How does a nanobody grip a largely helical surface where positive and negative charges lie among polar side chains and exposed nonpolar patches? Water already suits the charged and polar groups, so a binder that displaces it must supply hydrogen bonds and countercharges while fitting closely against the rest. That is the problem posed by this site on human alsin (ALS2).

The target sequence is: GYIASLHELATTERRFYSKLSDIKSQILRPLLSLENLGTTTTVQLLQEVASRFSKLCYLIGQHGASLSSFLHGVKEARSLVILKHSSLFLDSYTEYCTSITNFLVMGGFQLLAKPAIDFLNKNQELLQDLSEVNDENTQLMEILNTLFFLPIRRLHNYAKVLLKLATCFEVASPEYQKLQDSSSCYECLALHLGRK

The starting nanobody is: QVQLVETGGGLVQPGGSLRLSCTASGFTFTQYAMNWVRQAPGKGLEWLSGITASGYSTYYADSVKGRFTISRDNAKNTLYLQMNSLQPDDTAVYFCAKGGRYYEQQDSPDAFDIWGQGTQVTVSS

All structures and binding outcomes here are computed, not measured. Residues are numbered sequentially along each chain, not by an antibody scheme. Each mutant is made from, and compared with, the best design so far, called the incumbent.

Could Y103S give the binder a tighter hold on the target?

No, the predicted hold is far looser. In the binder's CDR3 loop, Tyr103 hydrogen-bonds through its backbone to target Ser51, while the mutant has no reliable modelled position. Serine has the same backbone atoms, so that bond alone does not explain the loss. The large ring may help shape the loop.

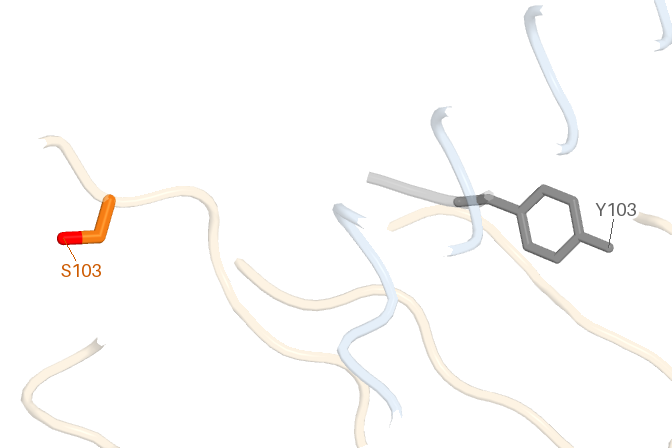
Y103S, with the old binder overlaid on the new pose and no target residue near enough to draw; close-ups show old side chains in gray, new ones in orange and target residues in blue. Here and below, any dashes link polar atoms that lie close in one sampled model; some don't hold up in repeat predictions, and the text doesn't count them.

Would A53S tighten or loosen the grip on alsin?

It is predicted to loosen it greatly. Binder Ala53, in CDR2, only grazes target Gln47, yet with serine there the complex cannot be modelled with confidence. One possibility is that a hydroxyl is costly in a spot better suited to a small nonpolar group.

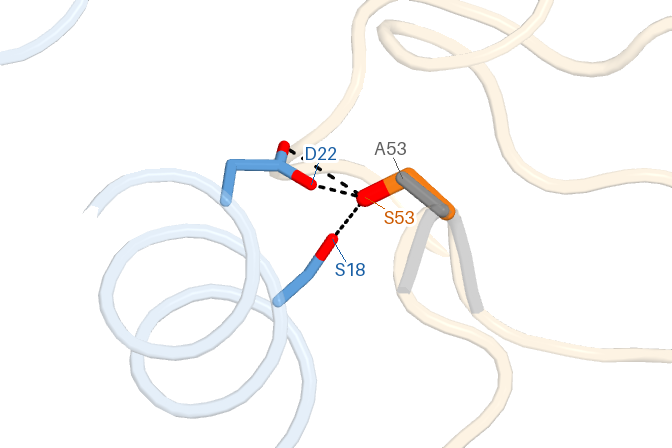
A53S, with the old binder overlaid on the new pose and target Ser18 and Asp22 drawn.

How does the Y59Q mutant compare with the incumbent in affinity?

Its computed affinity falls far short. Tyr59 of CDR2 rests against target Lys55, and the glutamine mutant finds no convincing placement. An aromatic face can cover the hydrocarbon stretch of a lysine, which a flexible amide probably does less well.

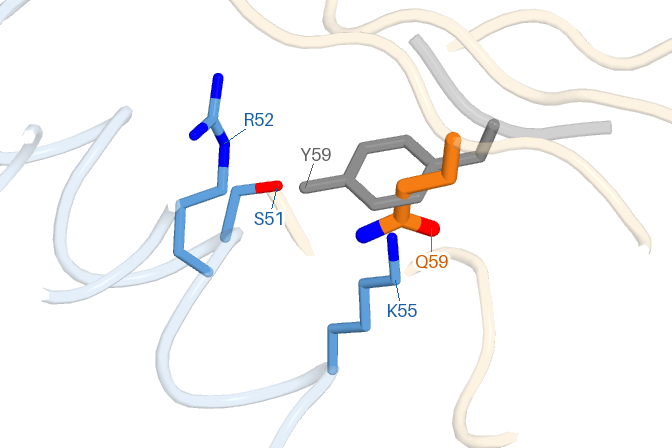
Y59Q with target Ser51, Arg52 and Lys55.

For binding to the target, is Y102D an upgrade or a downgrade?

A large predicted downgrade. Tyr102 of CDR3 lies against target Leu32, Gln47 and Ala50, a partly nonpolar patch, and with aspartate the binding mode becomes uncertain. A short, charged side chain would presumably cover little of that patch and be costly to strip of water.

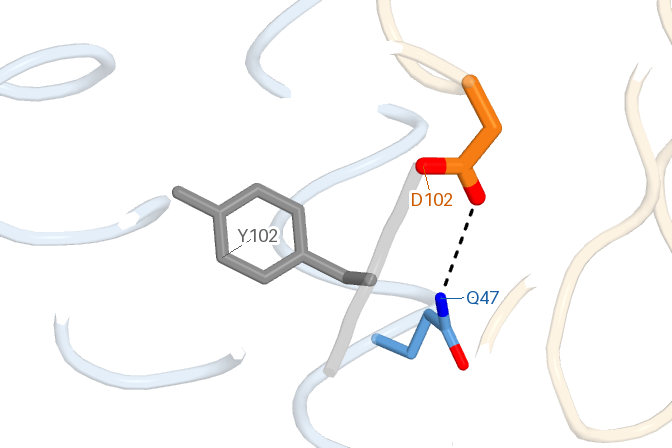
Y102D, with the old binder overlaid on the new pose and target Gln47 drawn.

Could A53P strengthen the binder's hold?

Yes, the modelled hold is tighter. Where the binder's alanine only brushes target Gln47, proline sits against it. Its compact ring adds nonpolar surface and restricts the backbone, which may also steady CDR2 in a suitable shape. The A53P mutant becomes the incumbent.

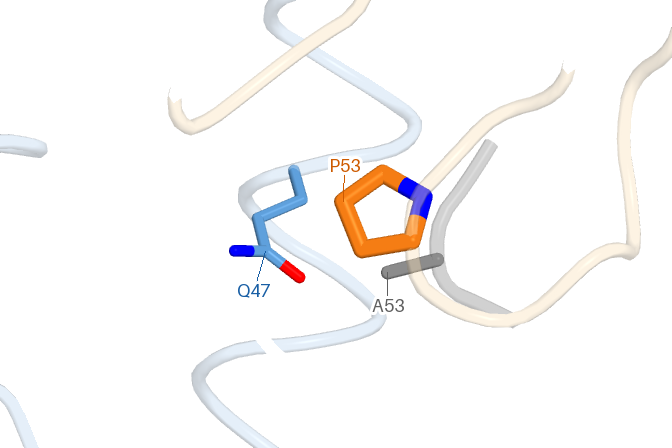
A53P with target Gln47.

Would Y56R make the grip tighter or looser?

Much looser, by prediction. Tyr56 of CDR2 leans on target Glu48, whereas the arginine mutant yields no trustworthy arrangement. A positive charge near a glutamate looks attractive, but Glu48 already takes hydrogen bonds from binder Thr52, Ser54 and Ser57. A ring that shelters those bonds may be worth more than another polar partner.

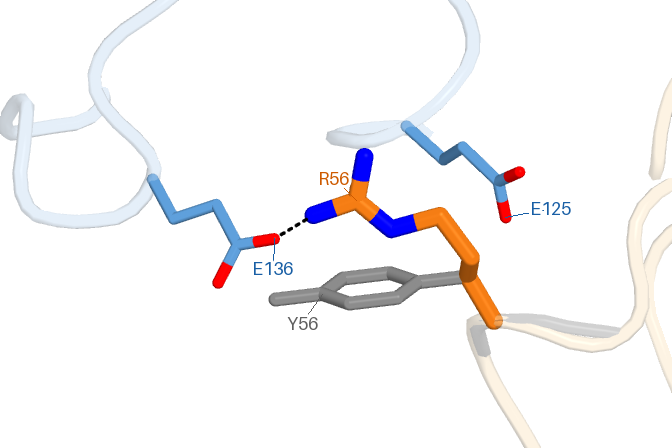
Y56R, with the old binder overlaid on the new pose and target Glu125 and Glu136 drawn.

Where does the D107K mutant stand against the incumbent in affinity?

It is expected to fall far below it. Asp107 of CDR3 makes only glancing contact with target Tyr58, too little to explain why the lysine mutant cannot be placed reliably. The charge reversal may matter, because this loop approaches the target's positive Lys24 and Arg29.

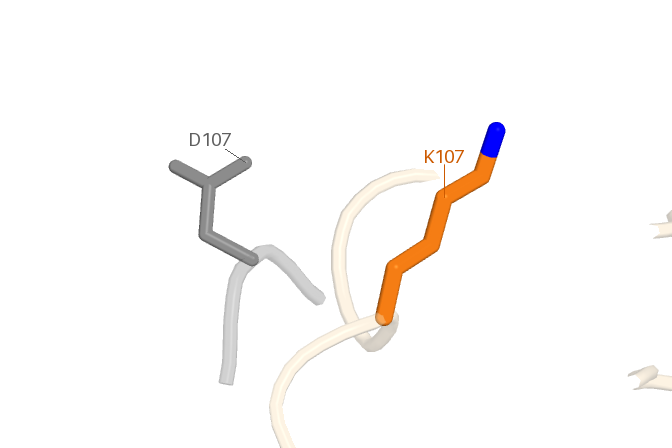
D107K, with the old binder overlaid on the new pose and no target residue near enough to draw.

Is P53L a step up or a step down for binding?

A long step down in predicted binding. Binder Pro53 fits against target Gln47, while leucine leaves the complex poorly defined. With proline ahead of alanine, and serine and leucine both faring badly, the position seems to favor a compact nonpolar residue. Leucine may be too bulky, and it also gives up proline's backbone restraint.

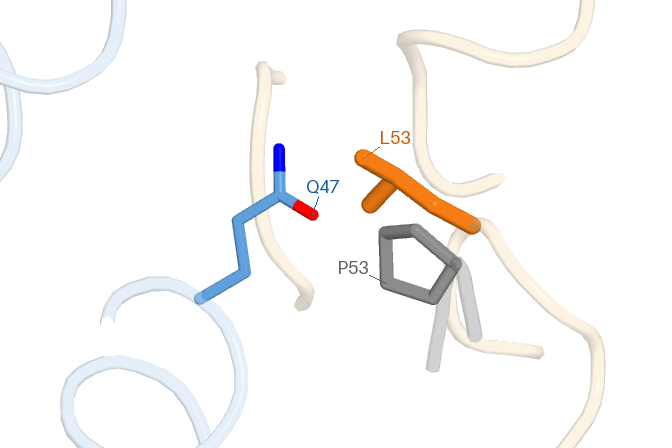
P53L with target Gln47.

Could R101M/Y103N give the nanobody a firmer hold?

No, the computed hold is far weaker. In the incumbent's CDR3, Arg101 lies against target Leu32 and hydrogen-bonds to its backbone. The backbones of binder Arg101 and Tyr103 also bond to target Gln47 and Ser51, respectively. The double mutant has no dependable binding geometry. Methionine lacks arginine's hydrogen-bond donors and asparagine lacks the ring, but their effects cannot be separated here.

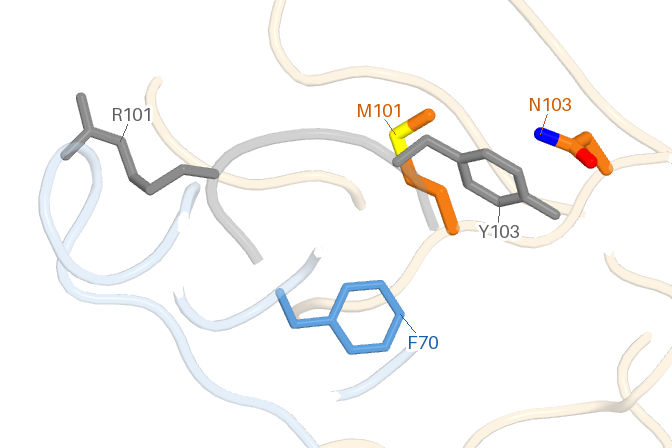
R101M/Y103N, with the old binder overlaid on the new pose and target Phe70 drawn.

Would Y103F/E104D tighten or loosen the grip?

It is predicted to tighten it. Binder Phe103 keeps the backbone bond to target Ser51, so the tyrosine hydroxyl appears dispensable. Binder Asp104 preserves the glutamate's salt bridges with target Lys24 and Arg29, and also nestles against Lys24 and Ser54 of the target. Further along CDR3, Gln106 gains hydrogen bonds to target Tyr17 and Lys24 and contact with Tyr58.

The shorter acid may draw the loop closer, although neither mutation is tested alone. Both join A53P in the incumbent.

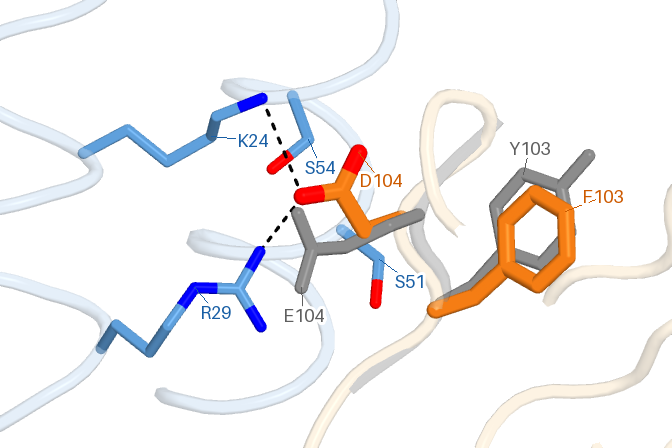
Y103F/E104D with target Lys24, Arg29, Ser51 and Ser54.

How does the affinity of the Q105Y mutant compare with the incumbent's?

In the prediction, it outperforms the incumbent by a wide margin. Gln105 of CDR3 touches target Tyr58. Tyrosine keeps that contact, spreads across target Ser54 and Lys55, and adds a hydrogen bond from its backbone to that serine. A broad, rigid ring probably covers this stretch of helix better, enough to outweigh the loss of binder Arg101's bond to the backbone of target Leu32. Q105Y is carried forward.

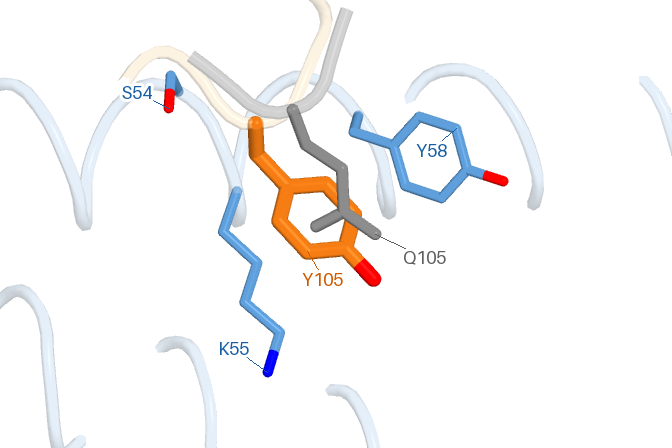
Q105Y with target Ser54, Lys55 and Tyr58.

For binding to alsin, is T52Y/Y56R an upgrade or a downgrade?

A severe downgrade, as modelled. Binder Thr52 and Tyr56 both press against target Glu48, with the threonine also hydrogen-bonding to it, and the mutant settles into no credible position. Tyrosine may crowd the threonine's space in CDR2. However, Y56R alone does great harm in an earlier incumbent, so the share due to T52Y is unknown.

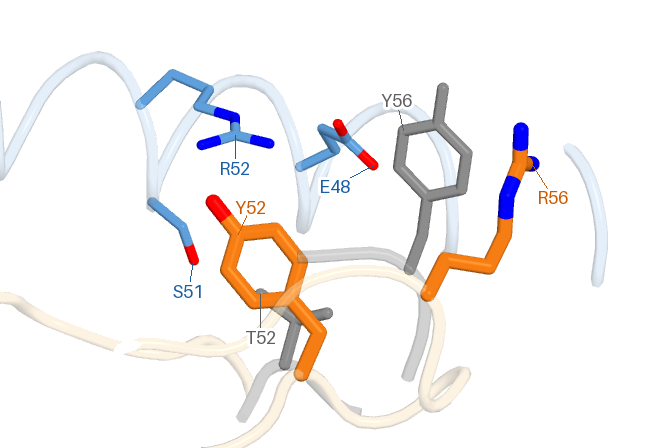
T52Y/Y56R with target Glu48, Ser51 and Arg52.

Could Y105D make the hold on the target tighter?

No, a much looser hold is expected. Binder Asp105 forms a salt bridge with target Lys55 and still meets Tyr58, but loses the tyrosine's packing against target Ser54 and Lys55 and its backbone bond to that serine. Binder Arg101 trades its bond to the backbone of target Leu34 for one to Leu32 and stops packing there, while binder Tyr102 slips off target Arg29. An exposed ion pair apparently cannot repay the lost fit.

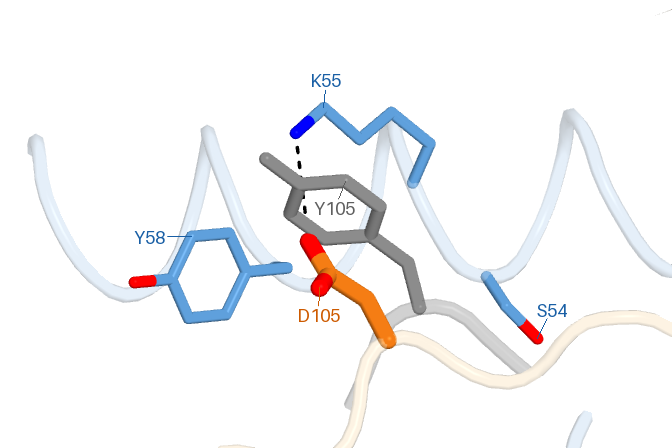
Y105D with target Ser54, Lys55 and Tyr58.

Would S57Y firm up or slacken the grip?

The predicted grip slackens greatly. Ser57 of CDR2 hydrogen-bonds to target Glu48 and Arg52, whereas tyrosine merely lies against them. Binder Thr52 and Tyr56 also lose their contacts with Glu48, although binder Tyr102 gains a hydrogen bond to target Arg29. The ring probably wedges apart a close polar network that serine fits within.

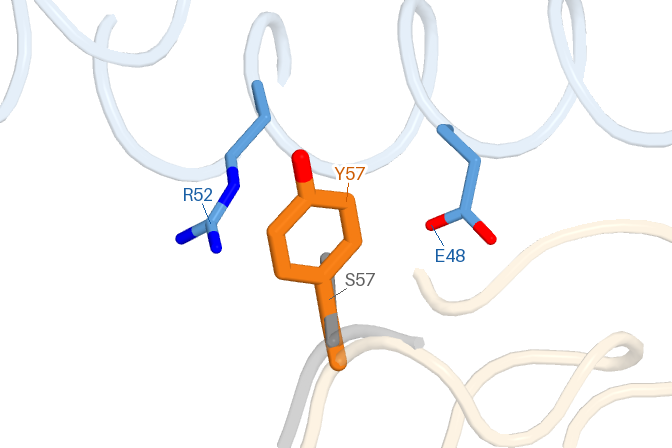
S57Y with target Glu48 and Arg52.

Which design comes out best overall?

It is A53P/Y103F/E104D/Q105Y, which has a confidently modelled interface and is predicted to bind far better than the start. Its sequence is: QVQLVETGGGLVQPGGSLRLSCTASGFTFTQYAMNWVRQAPGKGLEWLSGITPSGYSTYYADSVKGRFTISRDNAKNTLYLQMNSLQPDDTAVYFCAKGGRYFDYQDSPDAFDIWGQGTQVTVSS

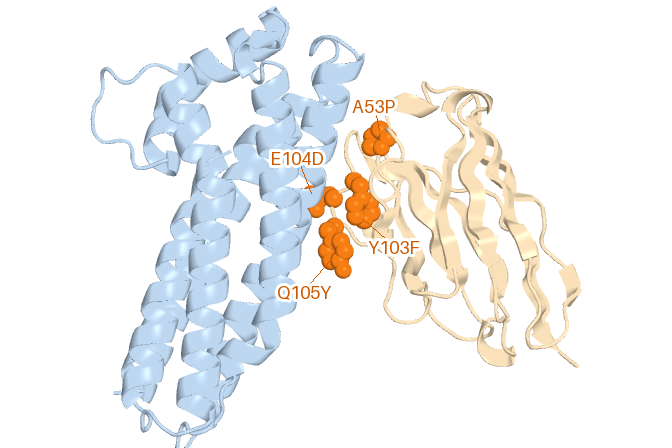
The whole final complex, with alsin in pale blue, the nanobody in pale orange and the side chains that differ from the start as orange spheres.

What does this target want from a binder?

In CDR2, the predictions favor small hydroxyl side chains at positions 52, 54 and 57 around target Glu48, a compact proline at 53 against Gln47, and tyrosines at 56 and 59 over Glu48 and Lys55.

In CDR3, they favor aromatic rings at 102 against target Leu32 and Ala50, at 103 where the backbone meets Ser51, and at 105 across target Ser54, Lys55 and Tyr58. Acids suit positions 104 and 107: in the final model, binder Asp104 pairs with target Lys24 and Arg29, and binder Asp107 with Arg29. That model also has binder Arg101 bonding to the backbone of target Leu34, and binder Gln106 to target Tyr17 and Lys24.

The predictions disfavor replacing these rings with polar or charged side chains, even beside an opposite charge. They also weigh against a positive charge at 107, serine or leucine at 53, and a bulky ring at 57.